# A nanobody against the UPF0223 protein

The starting design was a 122-residue nanobody (VHH), modelled against a largely helical face of the UPF0223 protein from Bacillota.

Target sequence: MYDYPLDPSWSIDEITTVIALYNAVEKAYEGGIARHEFMNAYRAFTAIVDSQAMQKQLDRAFEKASSYSIYKVFKEAQKGVEWIQL

Starting design: QVQLVESGGGLVQAGGSLRLSCAASGLTFSDYIMGWFRQAPGKEREFVAAISWGGRTYYADSVKGRFTISRDNSKNTQYLQMNSLKPEDTAVYYCAAARYTSDGSKLRIDYWGQGTQVTVSS

Computed backbone of the complex, before any changes:
Amino acid sequence: MYDYPLDPSWSIDEITTVIALYNAVEKAYEGGIARHEFMNAYRAFTAIVDSQAMQKQLDRAFEKASSYSIYKVFKEAQKGVEWIQL
Amino acid sequence: QVQLVESGGGLVQAGGSLRLSCAASGLTFSDYIMGWFRQAPGKEREFVAAISWGGRTYYADSVKGRFTISRDNSKNTQYLQMNSLKPEDTAVYYCAAARYTSDGSKLRIDYWGQGTQVTVSS
Repeated sequence: MYDYPLDPSWSIDEITTVIALYNAVEKAYEGGIARHEFMNAYRAFTAIVDSQAMQKQLDRAFEKASSYSIYKVFKEAQKGVEWIQL
Repeated sequence: QVQLVESGGGLVQAGGSLRLSCAASGLTFSDYIMGWFRQAPGKEREFVAAISWGGRTYYADSVKGRFTISRDNSKNTQYLQMNSLKPEDTAVYYCAAARYTSDGSKLRIDYWGQGTQVTVSS
């Protein structure tokens, strides 16, 4: 059981966008993900959670719960690799 | 024709337990993240729990430690075990099936069930 930050008051769009990003990060650590798939989920996340402070708060909470870092996967994507695997 | 059919709702005293089931037909179950949402009278539908095709679980903060989601891909069925029920858990509970959009940018809920009533009395 993973204790990811998921607020029940979030809209359906927010919940589905955040879960999609969490799933993309999990794939990057556990078996790999195409860069474009991760970047699409990440861009959707930053568009809907448009506060940089909130994005960092969720990244820290997610890493505390999962041991996976959204930021590290994003840095790998920025290197231009087509397949992200951590 | 896709159908999601919930069952297992009912009336239960506070502190009690219920197990909801959602049987899916007409879809490739292993392609979907399955989930539960609930809607109390006068409120918007809110997230409860989800489970990925690989079994990773996601819970709203309000139900962590009390509810457990599971899935049996061989039976095309997901389950929500609800323990330590409180009156504020009273709602219609909806099964949902979601998968990535074709470009992978987000999850889209493709299908909803009809809902099953859960009523927790004090």

Residues are numbered sequentially along each chain, not by an antibody scheme. The binder's CDR2 loop met the target's N-terminal segment and the helix around Glu26, while CDR3 lay over target Thr16 to Asn23 and reached Asn40. The binder's framework also took part, with Phe37 against target Ile12 and Phe47 against target Leu6, Ile15 and Ile19.

Every structure and every effect on binding described here was computed, not measured. Each step made substitutions in the parent, meaning the best binder so far, and was judged against it.

## CDR2 and CDR3 along the target's helical face

Step 1 was Y58Q+L107E. Binder Tyr58 had rested against target Tyr4, Leu6, Ile19 and Tyr22 and hydrogen-bonded to Glu26, while binder Leu107 had covered target Thr16, Ile19 and Ala20. The pair was predicted to be a large setback, and the variant could not be placed reliably. Both substitutions put polar groups on mostly nonpolar surface, so either could have been responsible.

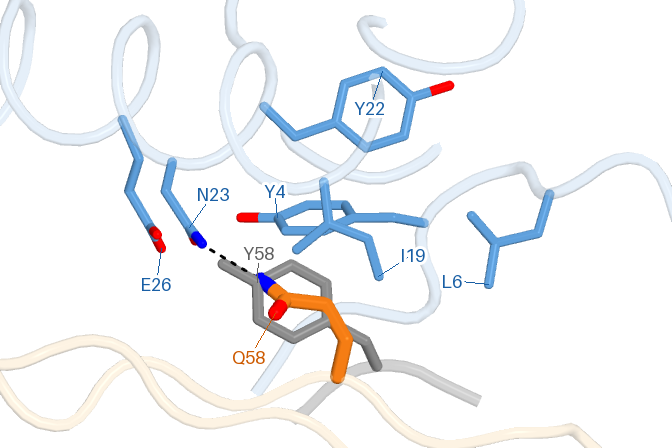
Y58Q is shown with target Tyr4, Leu6, Ile19, Tyr22 and Glu26, with the old side chain gray, the new one orange and target residues blue. In every panel, a dashed line is a polar contact in that particular model; the text counts only contacts that most of the models share.

Step 2, A98I+D110S, changed two CDR3 residues that had no consistent contact with the target. The modelled binder was likely looser than the parent, and its position was uncertain. The contacts did not explain the loss.

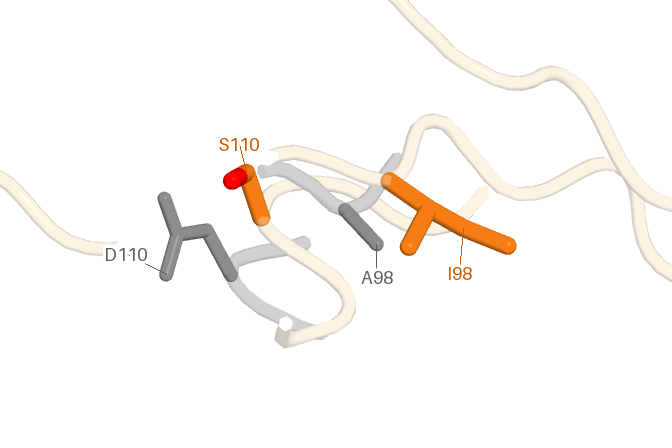
A98I+D110S is shown, with no target residue near enough to draw.

Step 3 was Y59K, at a CDR2 tyrosine that had leaned on target Met1. The substitution was predicted to leave affinity about unchanged, and the parent was kept. Binder Lys59 only grazed target Tyr4 and Leu6, and binder Leu107 lost its contact with target Ala20. The contact with the target's first residue was probably worth little.

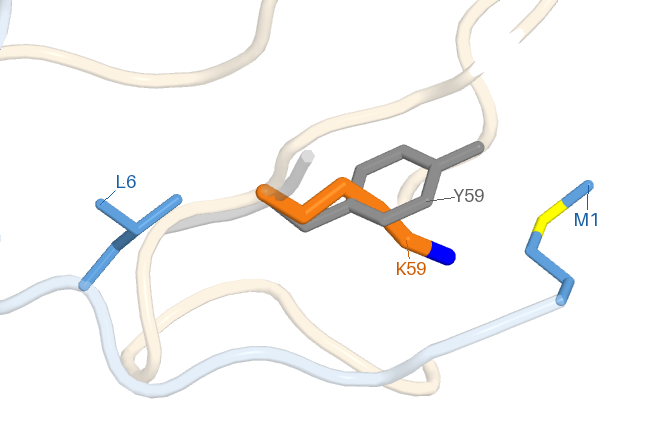
Y59K is shown with target Met1 and Leu6.

Step 4 was R56G+A98I. Binder Arg56 had lain against and hydrogen-bonded to target Tyr2 and Tyr4, and formed salt bridges with Glu26 and Glu30; binder Ala98 had no regular partner. Against the parent, predicted binding was weaker, with no dependable pose. Removing a positive charge beside two glutamates was a plausible cause, but A98I could also have contributed.

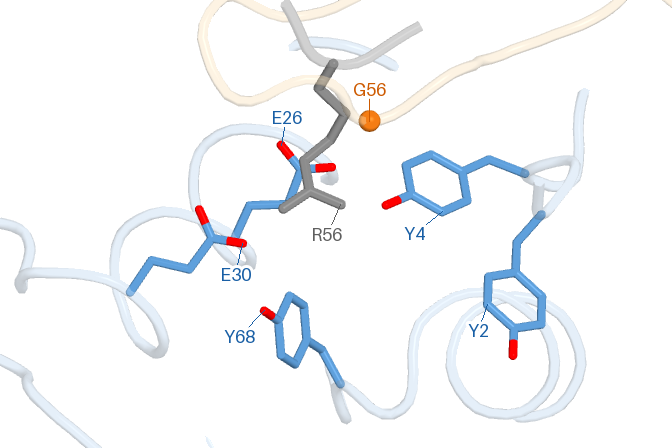
R56G is shown with target Tyr2, Tyr4, Glu26, Glu30 and Tyr68.

Step 5, R56E+Y58Q, replaced both CDR2 side chains that had engaged target Glu26 and Tyr4. It was likely a large setback, and the prediction settled on no clear arrangement. A glutamate at binder position 56 would probably be repelled by target Glu26 and Glu30, while glutamine at 58 would lack the ring's broad packing surface.

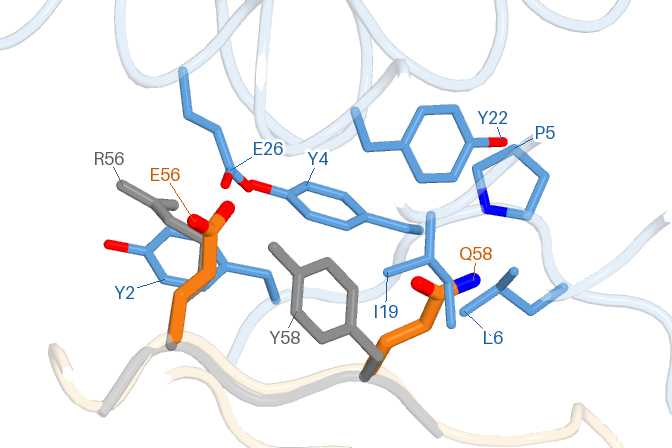
R56E+Y58Q is laid onto the parent's pose, near target Tyr2, Tyr4, Leu6, Tyr22 and Glu26.

Step 6 was Y58R+Y100I. Binder Tyr58 had occupied the patch around target Leu6 and Tyr22, and binder Tyr100 had touched and hydrogen-bonded to target Asn23 and Ala20, the latter at its backbone. The binder was predicted to be far looser than the parent, and no trustworthy contacts emerged. Burying arginine's charge among nonpolar residues may have been costly, although the two changes were not separated.

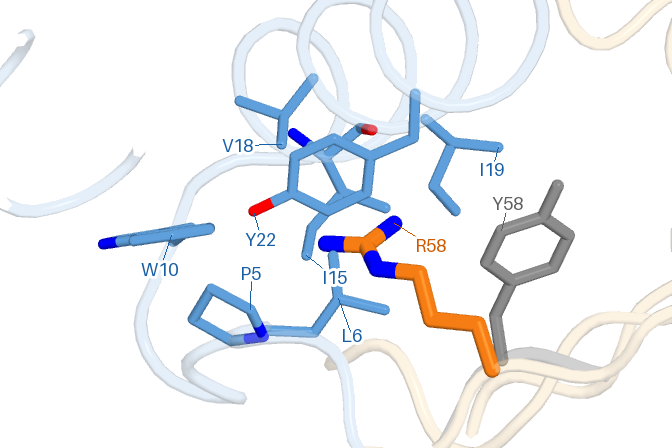
Y58R is laid onto the parent's pose, among target Leu6, Trp10, Ile15, Ile19 and Tyr22.

Step 7, Y58T+G104A, changed the same tyrosine and a CDR3 glycine that had only brushed target Glu37, Asn40 and Ala41. The pair severely compromised predicted affinity and left the pose unresolved. Threonine kept a hydroxyl but was probably too short to fill the patch or reach target Glu26. Losing the glycine might also have restricted the loop.

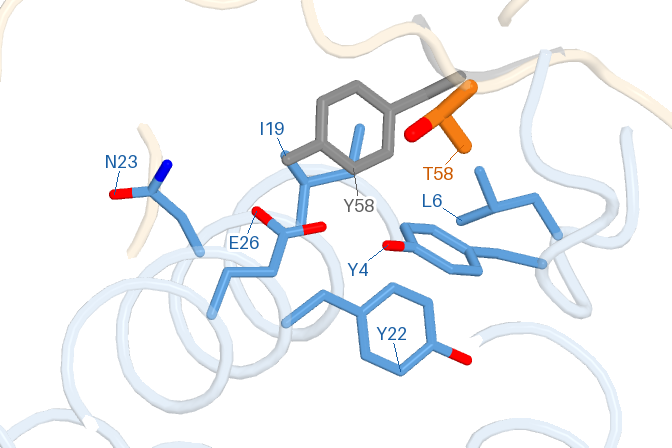
Y58T is laid onto the parent's pose, beside target Tyr4, Leu6, Ile19, Tyr22 and Glu26.

Step 8 was Y58H+S105D, altering Tyr58 along with a binder serine that had rested on target Asn40. Compared with the parent, computed binding was far weaker, and the placement was unreliable. Histidine is aromatic but smaller and more polar than tyrosine, so a ring alone may not have sufficed. The new aspartate's share was unknown.

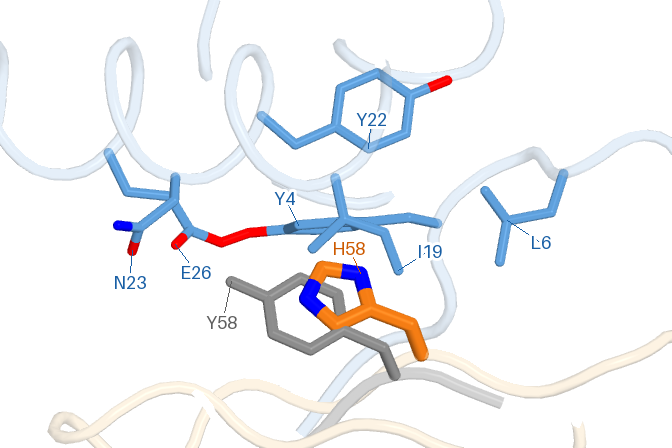
Y58H is shown with target Tyr4, Leu6, Ile19, Tyr22 and Glu26.

Step 9 was Y59W+L107W. Binder Tyr59 had touched target Met1, and binder Leu107 had sat on target Thr16, Ile19 and Ala20. This was predicted to be a setback, again without a well-defined pose. Since position 59 had tolerated lysine, crowding at 107 seemed the likelier cause, though neither tryptophan was tested alone.

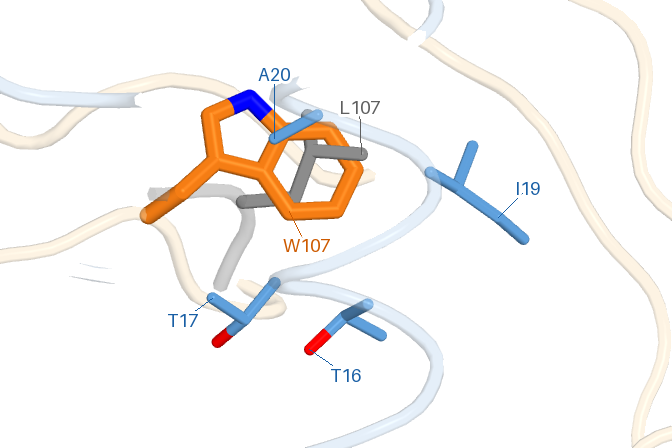
L107W is shown with target Thr16, Thr17, Ile19 and Ala20.

Step 10 was S52T+Y100M. Binder Ser52 had made no lasting contact, whereas binder Tyr100 had packed and hydrogen-bonded at target Ala20 and Asn23. The modelled binder was likely far tighter than the parent, and it became the new parent.

Binder Met100 still lay against both residues, without the hydrogen bonds, and Thr52 had no steady partner. Binder Leu107 gained a backbone hydrogen bond to target Thr16 and left Ala20, while binder Arg56 stopped packing against target Tyr4. Flexible methionine may have fitted the helix better than a rigid ring or branched isoleucine, but neither substitution was isolated, and the contacts did not account for so large a gain.

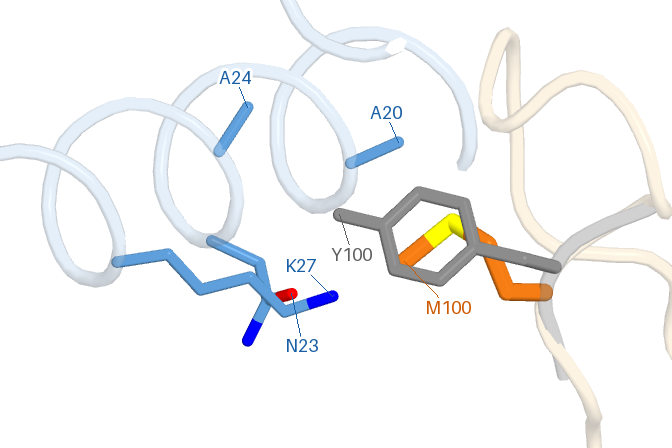
Y100M is shown with target Ala20, Asn23, Ala24 and Lys27.

## The surface around target Ile19

Step 11 was Y58D+S105G. Binder Tyr58 had still covered target Tyr4, Leu6, Ile19 and Tyr22 and bonded to Glu26, and binder Ser105 had touched target Asn40. The pair sharply reduced predicted affinity, and no convincing pose remained. Aspartate would probably leave the nonpolar patch uncovered and bring a like charge toward target Glu26.

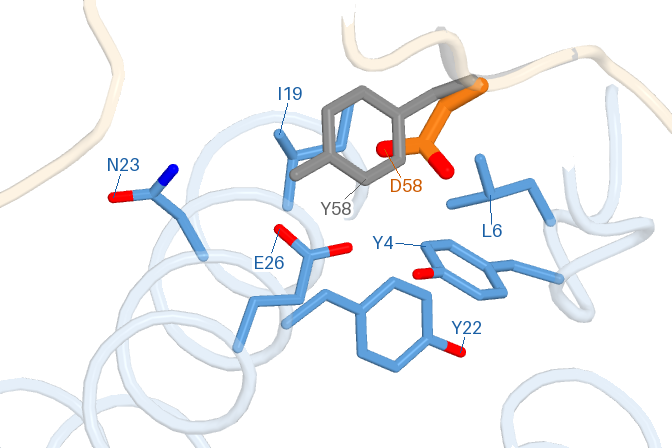
Y58D is laid onto the parent's pose, beside target Tyr4, Leu6, Ile19, Tyr22 and Glu26.

Step 12 was A98W, at the CDR3 alanine with no stable target contact. Against the parent, predicted binding was stronger, and the substitution was carried forward.

Binder Trp98 lay on target Thr16 and Ile19 and hydrogen-bonded to the Thr16 backbone. The pose shifted, bringing binder Ile33 onto target Ile19, Ala20 and Asn23, while binder Ala60 left target Pro8 and binder Asp61 lost its hydrogen bonding to target Leu6. As the only substitution, A98W earned the credit. The indole probably bridged a gap that alanine could not; the isoleucine tried earlier was also shorter and had no side-chain hydrogen-bond donor.

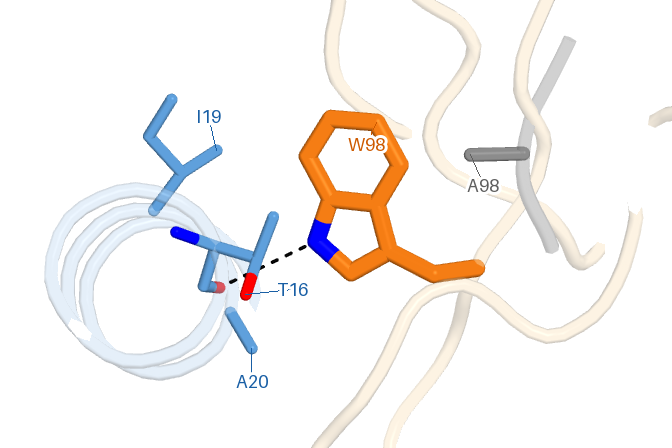
A98W is shown with target Thr16, Ile19 and Ala20.

## The CDR2 turn and the outer part of CDR3

Step 13 was W53T+S105G. Binder Trp53 had spread over target Glu26, Lys27 and Glu30, with its backbone bonded to Asn23; binder Ser105 no longer had a regular contact. The pair was predicted to be an improvement and became the parent.

Binder Thr53 kept the backbone bond and added packing and another hydrogen bond at target Asn23, although binder Arg56 lost its salt bridge to target Glu26. A small hydroxyl side chain may have suited this polar surface better than an indole. Gly105 made no steady contact, but an effect on the binder's loop shape could not be excluded.

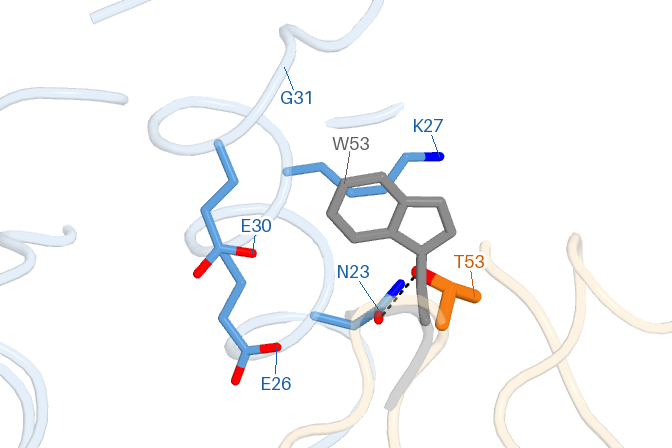
W53T is shown with target Asn23, Glu26, Lys27 and Glu30.

Step 14 was K106F+R108T. Binder Lys106 had no persistent partner, and binder Arg108 had just skimmed target Thr16. The modelled binder was likely on par with the parent, which was retained. Binder Phe106 reached target Ile48 and binder Thr108 grazed target Asp13 and Thr16, but binder Leu107 lost contact with target Ala44. The gain and loss may have cancelled.

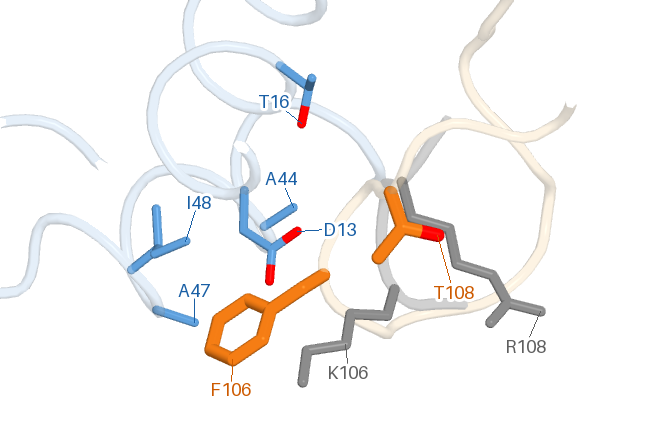
K106F+R108T is shown with target Asp13, Thr16, Ala44 and Ile48.

Step 15 was T53N+R56N. Binder Thr53 had held target Asn23, while binder Arg56 had hydrogen-bonded to target Tyr4 and Tyr68, lain against Glu26 and Tyr68, and paired with Glu30. The substitutions compromised predicted affinity and were dropped.

Binder Asn53 kept a hydrogen bond to target Asn23, and binder Asn56 touched and bonded to target Glu26. However, the salt bridge and tyrosine contacts disappeared, as did binder Thr52's packing on target Glu26. Asparagine probably lacked arginine's reach and charge, though the reduced contact at position 53 could also have mattered.

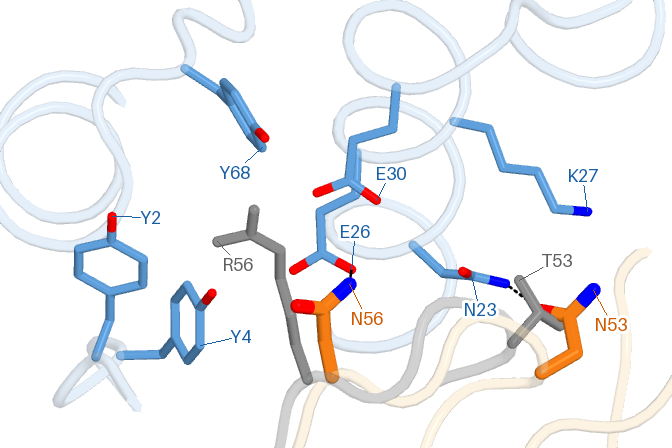
T53N+R56N is shown with target Tyr4, Asn23, Glu26, Glu30 and Tyr68.

Step 16 was K106F alone, at the lysine that had no steady contact. Against the parent, predicted binding was about equivalent, so it was not kept. Binder Phe106 lay against target Asp13 and Ile48. Together with step 14, this suggested that extra packing there added little.

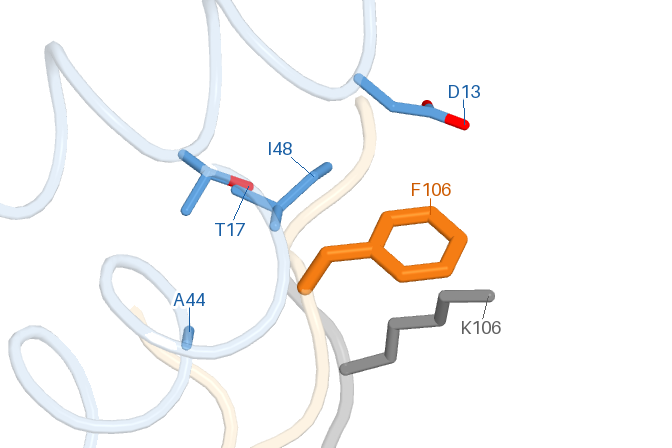
K106F is shown with target Asp13, Thr17, Ala44 and Ile48.

## The interface as a whole

The best design came from step 13 and carried S52T+W53T+A98W+Y100M+S105G. It was predicted to bind far better than the start, with a confidently modelled interface.

Final design: QVQLVESGGGLVQAGGSLRLSCAASGLTFSDYIMGWFRQAPGKEREFVAAITTGGRTYYADSVKGRFTISRDNSKNTQYLQMNSLKPEDTAVYYCAAWRMTSDGGKLRIDYWGQGTQVTVSS

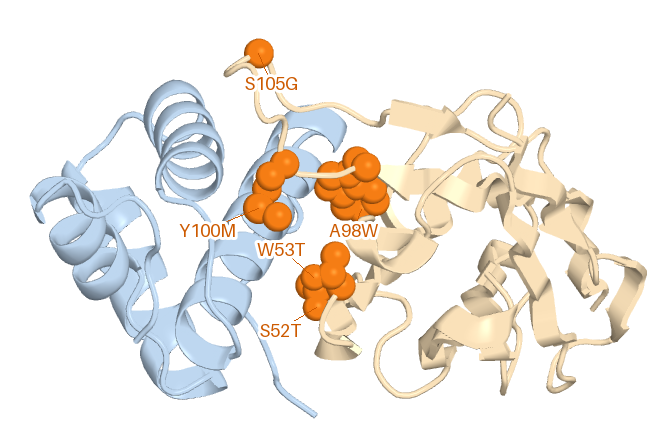
The final complex is shown with the target pale blue, the binder pale orange and the side chains that differ from the start as orange spheres.

The predictions favored nonpolar cover for the target's Leu6, Ile15, Ile19 and Tyr22 surface, supplied by binder Ile33, Phe47, Tyr58 and Trp98. Tryptophan at 98 was the one gain traced to a single substitution. Tyrosine at 58 combined a broad ring with a hydrogen bond to target Glu26, and every variant replacing it fared far worse, although each carried a second change.

On the polar side, they favored small hydroxyl side chains at binder positions 52 and 53, facing target Glu26 and Asn23, and a long, positive arginine at binder position 56, reaching target Glu30. In CDR3 they favored medium-sized nonpolar residues: binder Met100 ended on target Ala24, Glu37 and Ala41, and binder Leu107 on target Thr17, Ala20 and Ala44.

With the caution that paired substitutions require, the predictions argued against replacing binder Tyr58, shortening Arg56 or reversing its charge, and putting an acidic or very bulky residue at 107. Lysine at 59 and phenylalanine at 106 were tolerated but brought no predicted benefit.